# Mutating a minibinder against a methylamine utilization protein

The target is a methylamine utilization protein from Rhodospirillales, or possibly one domain of it. Its binding site consists mostly of loops, where hydrophobic side chains sit among charged ones.

Target sequence: MRKAIALLTMGLITVGSTVWACSIVVEQRNRSFLQKEISIKIGDKVIFVNSDDYGHNVYSETDGSSFDIGLQEPGERLSVVFDTPGTVEVKCRIHPRMQLTVEVVE

Starting minibinder, 82 residues: EIKYFDYTIELLQSPDKGNKWYILRATFDDDGTIAIVIFVFKRDGDKFKLVDEDYIDATEEEVKELFELFKEDKLKEFLKNQ

The two are predicted to dock like this:
Amino acid sequence: MRKAIALLTMGLITVGSTVWACSIVVEQRNRSFLQKEISIKIGDKVIFVNSDDYGHNVYSETDGSSFDIGLQEPGERLSVVFDTPGTVEVKCRIHPRMQLTVEVVE
Amino acid sequence: EIKYFDYTIELLQSPDKGNKWYILRATFDDDGTIAIVIFVFKRDGDKFKLVDEDYIDATEEEVKELFELFKEDKLKEFLKNQ
């Protein structure tokens, strides 16, 4: 069928029992994360986009949810998957005012 | 006038491109408030080029004073110990 064809057209449409993880975009501009807080579900991916003409970094030292993506050059898109429920404080090692709170819910 | 400060040098590397940037972070007590000054360098042959700076609770004059203390010689010494 017609429903099977519609399921193949967008990549967002369910294909059998496939579960699609959501992707959320967080832009970094003017030494800031444009959002101050986001809420996502376990397994969701956050795509960090450096919209400045200088480098950024995305890291967290929140216990149980630590990570560091390294150098994020101008224009780069680097992703983080959040698998642990809770509140994750996300920062930049270069620009100390940058902070984003990620709430990871079940 | 900066009398005492601590500093670290950290390496950030691009996961996709492998480019390396060096983050010099200095902290000092500025009349009861902790000031933070950041210098970002990238390697250009045998030299280092300042490509970014940032600071919290420091004046432009304090940033300039710290930069004169941290010239590329400190970065070269750090890299020898890597």

All structures and binding effects here are computed rather than measured, and may be mistaken.

Target Leu71, Ile94 and Pro96 offer nonpolar surface, Glu73 and Glu76 negative charge, and Arg31, Arg93 and Arg97 positive charge. The binder meets them with four strands and a loop. Each variant adds binder mutations to the template, meaning the best design so far.

## Strand contacts with the target's loops

The first variant has tyrosine in place of both Lys17 and Arg25, and valine in place of Ile56. We'd expect its binding to be much weaker than the template's. In the template, Arg25 on strand 2 hydrogen-bonds to the backbone of target Arg93, Ile56 on strand 4 rests against target Pro96 and Arg97, and loop residue Lys17 grazes the target's two glutamates. The variant cannot be placed reliably, so any loss of these contacts is an inference.

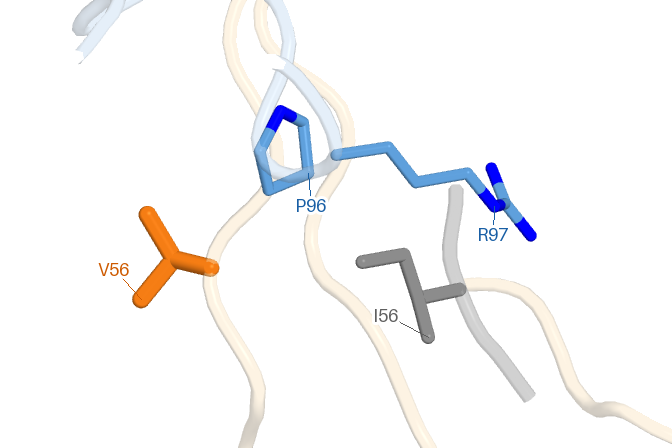
Valine in place of Ile56, overlaid on the template's pose near target Pro96 and Arg97, with the old side chain gray, the new one orange and target residues blue. Only one of the repeated predictions is pictured each time, with dashes for its possible hydrogen bonds; the text counts only contacts that most of the models share.

With methionine in place of Ile23 and threonine in place of Ile38, the predicted complex is about as tight as the template's. Met23 keeps the contact with target Ile94 and also reaches Arg93. On strand 3, the smaller, polar Thr38 gives up target Pro96 and only brushes Ile94. Gain and loss may cancel, and the template stays.

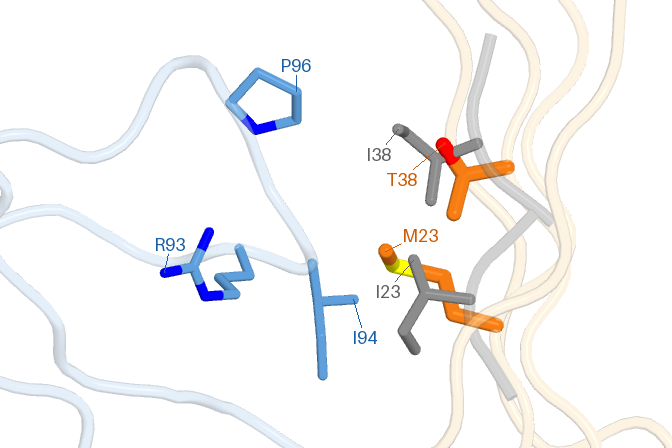
Methionine in place of Ile23 and threonine in place of Ile38, with target Arg93, Ile94 and Pro96.

Applied to the template, lysine in place of Asn19 and tyrosine in place of Phe78 are predicted to be binding-neutral. Position 19 on strand 2 trades a hydrogen bond to target Glu73 for a salt bridge, perhaps an even exchange because water competes strongly for charged groups. Position 78, on the helix, has no lasting target contact. Neither mutation is kept.

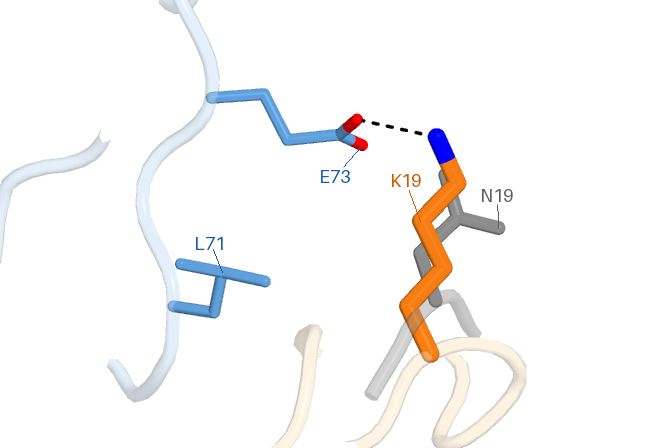
Lysine in place of Asn19, with target Leu71 and Glu73.

## Strand 1, the adjoining loop and the acidic patch

Put simply, arginine in place of both Gln13 and Lys17, with leucine in place of Ile36, is expected to make the binder stick far less tightly. Template Gln13 pairs its backbone with that of target Leu71, while Lys17 and Ile36 only skim the target. No dependable model of the variant complex emerges, and the old contacts don't explain the drop.

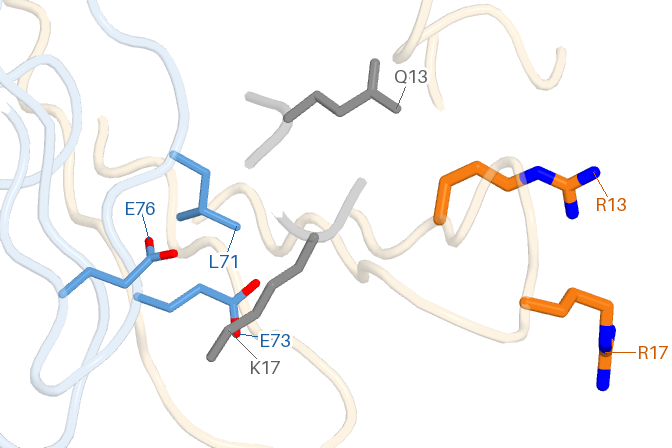
Arginine in place of Gln13 and Lys17, overlaid on the template's pose near target Leu71, Glu73 and Glu76.

For isoleucine in place of Pro15 and tyrosine in place of Ile56, we'd expect much weaker binding than the template's. Loop position 15 shifts from target Leu78 to Ile69, and Tyr56 holds target Arg97 but loses Pro96. Binder Asp54 also loses its salt bridge to target Arg31, and binder Tyr55 its backbone hydrogen bond to target Arg97. The bulky new ring may unsettle strand 4, although the loop mutation could matter as much.

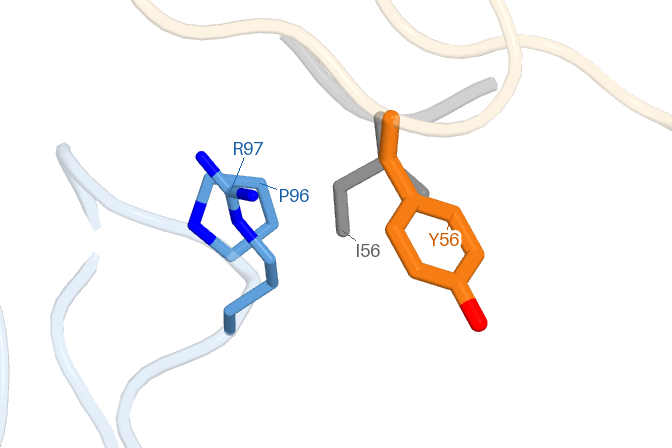
Tyrosine in place of Ile56, with target Pro96 and Arg97.

With glutamate in place of Gln13 and asparagine in place of Ser14, the complex is predicted to be tighter than the template's. Glu13 preserves the backbone pairing with target Leu71. Where serine simply lies against target Leu71 and Glu73, Asn14 keeps the Leu71 contact and hydrogen-bonds to both Glu73 and Glu76. Binder Lys17 also gains a salt bridge to target Glu76. A longer hydrogen-bond donor plausibly suits this acidic patch, though neither mutation is tested alone. Both enter the template.

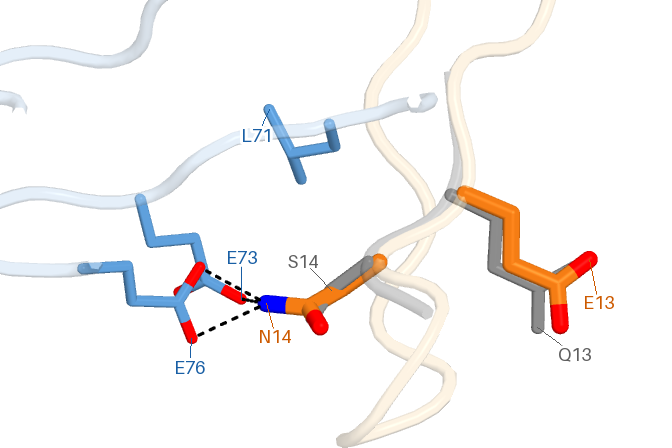
Asparagine in place of Ser14 and glutamate in place of Gln13, with target Leu71, Glu73 and Glu76.

Applied to this new template, lysine in place of Asn19, tyrosine in place of Trp21 and threonine in place of Ile38 strongly disfavor predicted binding. Lys19 again forms a salt bridge with target Glu73. On strand 2, Tyr21 keeps tryptophan's contact with target Leu71 but misses Gly55. Thr38 retains only a faint touch on target Pro96, and binder Pro15 leaves target Leu78. Several small packing losses may add up.

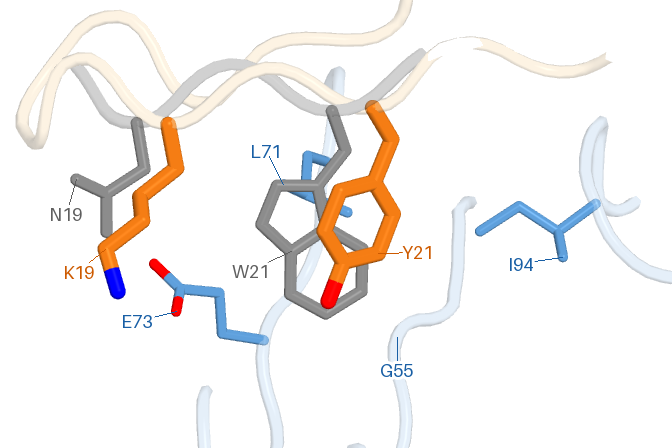
Tyrosine in place of Trp21 and lysine in place of Asn19, with target Gly55, Leu71, Glu73 and Ile94.

## Both edges of the sheet

Phenylalanine in place of Leu12, aspartate in place of Pro15 and lysine in place of Asp54 are expected to make the binder stick far less tightly. Template Leu12 nestles among target Asn57, Gly70, Leu71 and Ile94, while binder Asp54 forms salt bridges with target Arg31 and Arg97. Crowding by phenylalanine, repulsion of lysine and loss of the proline's packing are all plausible, but there is no trustworthy pose to check.

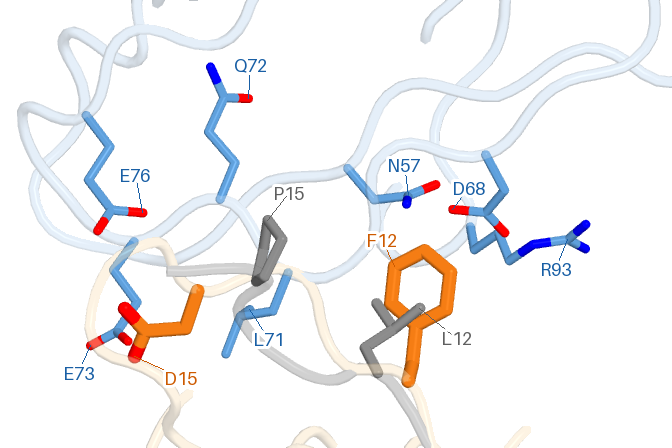
Phenylalanine in place of Leu12 and aspartate in place of Pro15, overlaid on the template's pose near target Asn57, Leu71, Glu73 and Glu76.

For arginine in place of Lys42 and lysine in place of Ile56, we'd expect binding on par with the template's. Position 42 has no steady partner on the target. Lys56 lies against target Pro96 and Arg97 as isoleucine does, presumably using its hydrocarbon stem. Binder Ile36 gains contact with target Pro96, while binder Asp52 loses target Tyr54. The template is unchanged.

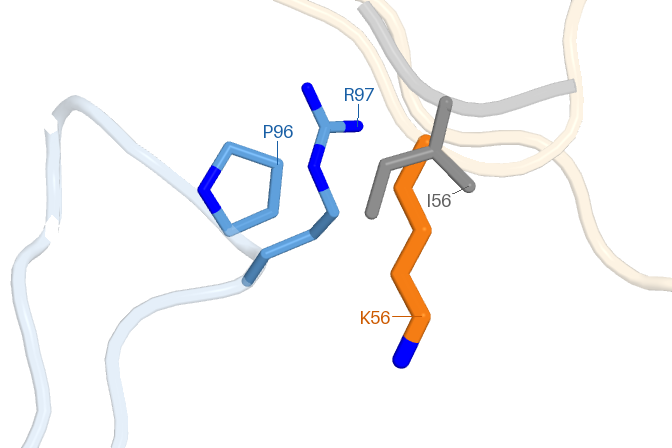
Lysine in place of Ile56, with target Pro96 and Arg97.

With proline in place of Glu13 and tyrosine in place of Trp21, the modelled complex is much looser than the template's. Pro13 retains a backbone hydrogen bond to target Leu71, and Tyr21 again misses target Gly55. Nearby, binder Asn14 and Asn19 lose their hydrogen bonds to target Glu76 and Glu73 respectively, and binder Pro15 leaves target Leu78. Proline's constrained backbone may displace its neighbors, though its effect isn't isolated.

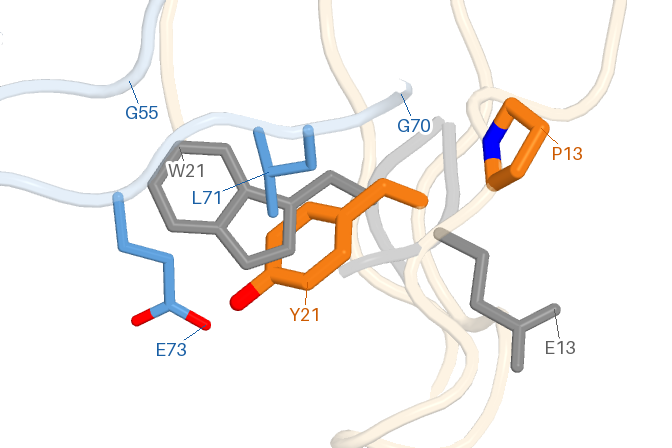
Tyrosine in place of Trp21 and proline in place of Glu13, with target Gly55, Gly70, Leu71 and Glu73.

## The sheet face over target Ile94 and Pro96

Applied together, threonine in place of Asp6, valine in place of Ile23 and lysine in place of Ile56 are predicted to favor binding. Position 6 makes no lasting contact, Val23 meets target Ile94 more lightly than isoleucine does, and Lys56 keeps target Pro96 and Arg97. The gains appear elsewhere: binder Glu10 forms a salt bridge with target Arg93, and binder Ile36 and Val40 settle against target Pro96 and Ile94 respectively. Binder Asp52 again loses target Tyr54. A smaller residue at 23 may let the sheet sit closer, but the credit belongs to the combination. All three mutations join the template.

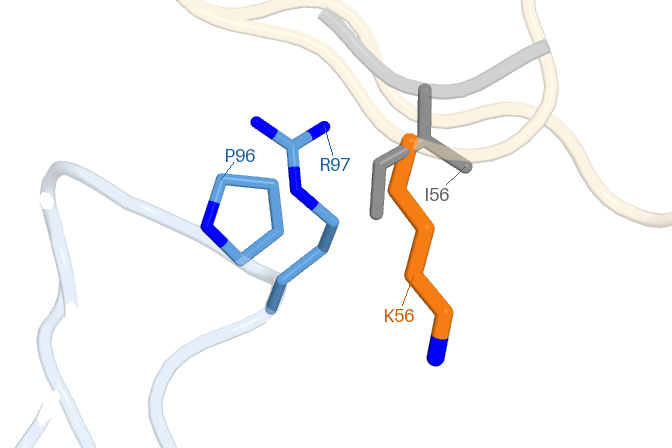
Lysine in place of Ile56, beside target Pro96 and Arg97.

Put simply, threonine in place of both Lys17 and Ile38 is expected to leave the binder sticking just as before. Position 17 exchanges its salt bridge with target Glu76 for a hydrogen bond to Glu73. Thr38 loses target Pro96 but stays against Ile94 and hydrogen-bonds to its backbone. These look like even trades, and neither is adopted.

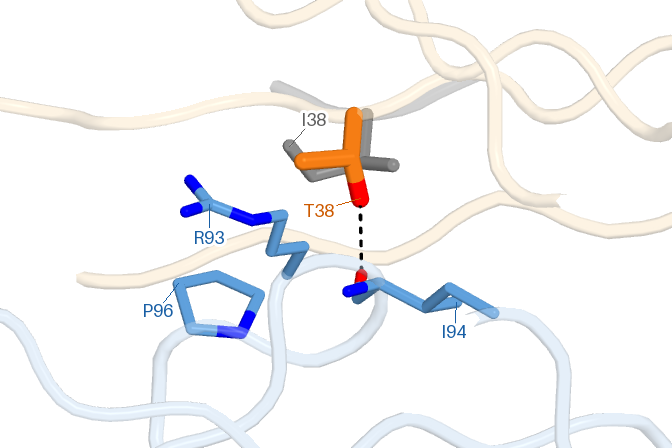
Threonine in place of Ile38, with target Arg93, Ile94 and Pro96.

For threonine in place of Ile38, with isoleucine in place of both Val51 and Leu75, we'd expect binding to match the template's. Positions 51 and 75 have no persistent target contact. Thr38 repeats its hydrogen bond to the backbone of target Ile94, suggesting that a satisfied hydroxyl can make up for some lost packing. The template stands.

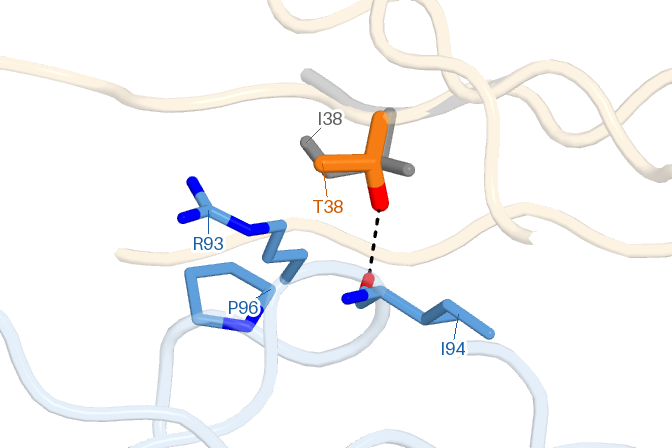
Threonine in place of Ile38, beside target Arg93, Ile94 and Pro96.

With phenylalanine in place of Pro15, glutamate in place of Asp54 and leucine in place of Lys56, the predicted complex is far looser than the template's. Leu56 preserves the contacts of lysine, but Phe15 moves from target Leu78 to Ile69 and Gly70. Glu54 merely rests against target Arg31, losing the salt bridges to Arg31 and Arg97 and the packing against His95 and Pro96. Binder Glu10 loses its salt bridge too. Conserving a charge, as at position 54, need not conserve its interactions.

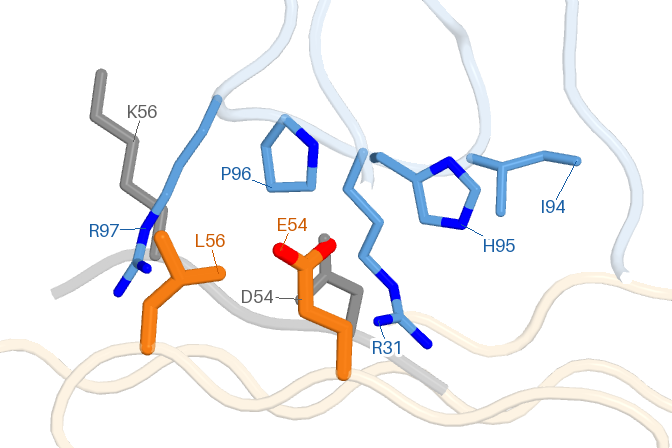
Glutamate in place of Asp54 and leucine in place of Lys56, with target Arg31, His95, Pro96 and Arg97.

## Around target Leu71 and the arginines

Applied to the template, tyrosine in place of Trp21 and asparagine in place of Asp30 are computed to be binding-neutral. Tyr21 keeps target Leu71 and loses Gly55, binder Val40 loses target Ile94, and position 30 has no steady contact. Tyrosine is thus tolerated here, so the earlier drops involving it probably depend on the accompanying mutations or the older template. Neither mutation is carried forward.

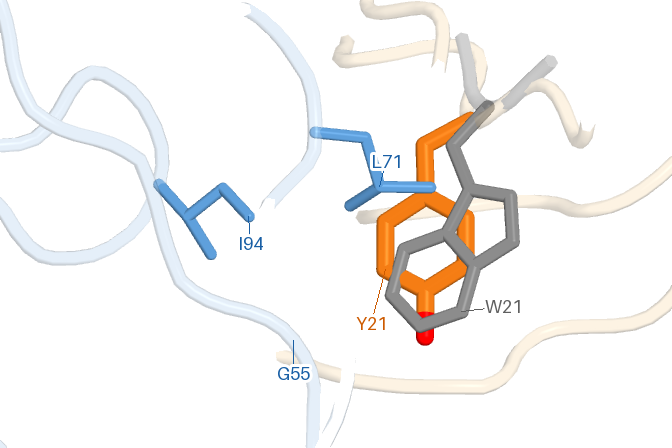
Tyrosine in place of Trp21, with target Gly55, Leu71 and Ile94.

Leucine in place of Asn14, valine in place of Pro15 and isoleucine in place of Tyr55 are expected to make the binder stick much less tightly. The variant has no reliable placement, so chemistry is the only guide. Leucine cannot reproduce asparagine's hydrogen bonds to target Glu73 and Glu76, and valine may reshape the loop that meets target Leu78. Binder Tyr55 bonds to target Arg97 through its backbone, which isoleucine could in principle also do.

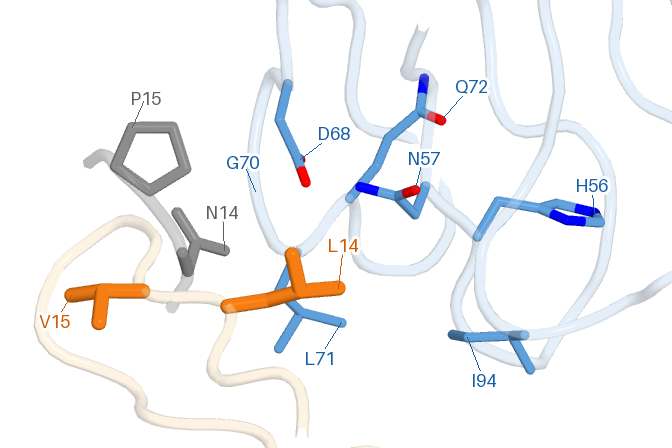
Leucine in place of Asn14 and valine in place of Pro15, overlaid on the template's pose near target Asn57, Gly70, Leu71 and Gln72.

For leucine in place of Glu10, aspartate in place of Glu13 and arginine in place of Lys56, we'd expect far weaker binding than the template's. Leucine removes the charge that pairs with target Arg93. Aspartate, a poor strand former, may disturb the backbone pairing with target Leu71, and arginine brings a larger head group to target Pro96 and Arg97. The pose is too uncertain to distinguish these possibilities.

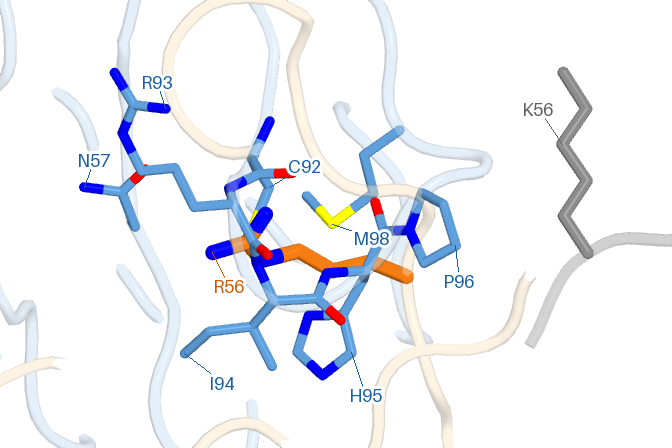
Arginine in place of Lys56, overlaid on the template's pose near target Arg93, Ile94, His95 and Pro96.

With tyrosine in place of Leu12, alanine in place of Arg25 and glutamate in place of Ile38, the complex is predicted to be much looser than the template's. No convincing bound structure is found, but each mutation has a possible cost. Tyrosine may overfill the leucine's niche, alanine cannot make arginine's hydrogen bond to target Arg93, and glutamate puts a charge against nonpolar target Ile94 and Pro96.

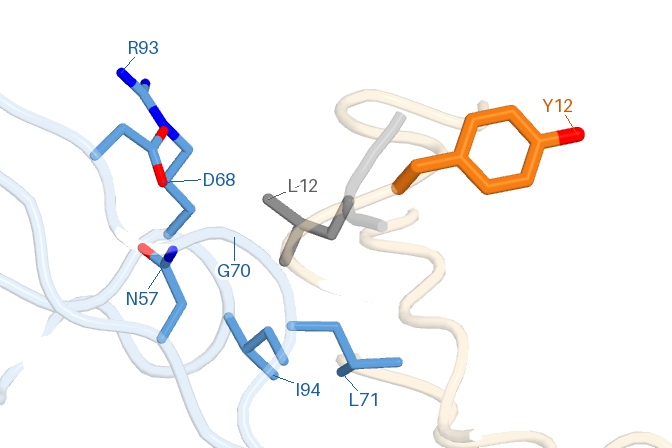
Tyrosine in place of Leu12, overlaid on the template's pose near target Asn57, Gly70, Leu71 and Ile94.

## The whole interface

The best design overall carries Thr6, Glu13, Asn14, Val23 and Lys56. It is predicted to bind more tightly than the starting design, and its interface is modelled with confidence.

Final sequence: EIKYFTYTIELLENPDKGNKWYVLRATFDDDGTIAIVIFVFKRDGDKFKLVDEDYKDATEEEVKELFELFKEDKLKEFLKNQ

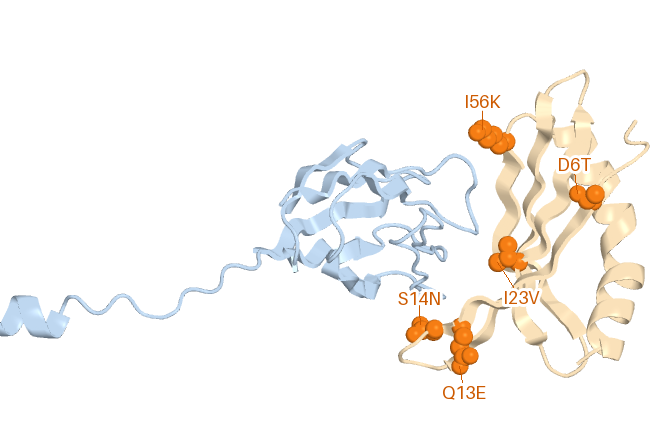
The whole final complex, with the target pale blue, the binder pale orange and side chains that differ from the start as orange spheres.

Near the target's acidic patch, the predictions favor a strand that pairs with target Leu71 through the backbone of binder position 13, flanked by leucine at 12 and a hydrogen-bond donor, asparagine, at 14. They also favor proline at binder position 15, donors or positive charges at 17 and 19, and an aromatic ring at 21.

Over target Ile94 and Pro96, they favor modest aliphatic side chains at binder positions 23, 36, 38 and 40, with threonine tolerated at 38, and isoleucine or lysine at 56. The target's arginines are best met by binder Glu10, Asp52 and Asp54, with binder Arg25 bonding to the target backbone.

The predictions argue against aromatic rings at binder position 12 and against replacing Pro15, Arg25 or Asp54. Every variant that does so has much weaker predicted binding, although each also carries other mutations that may share the blame.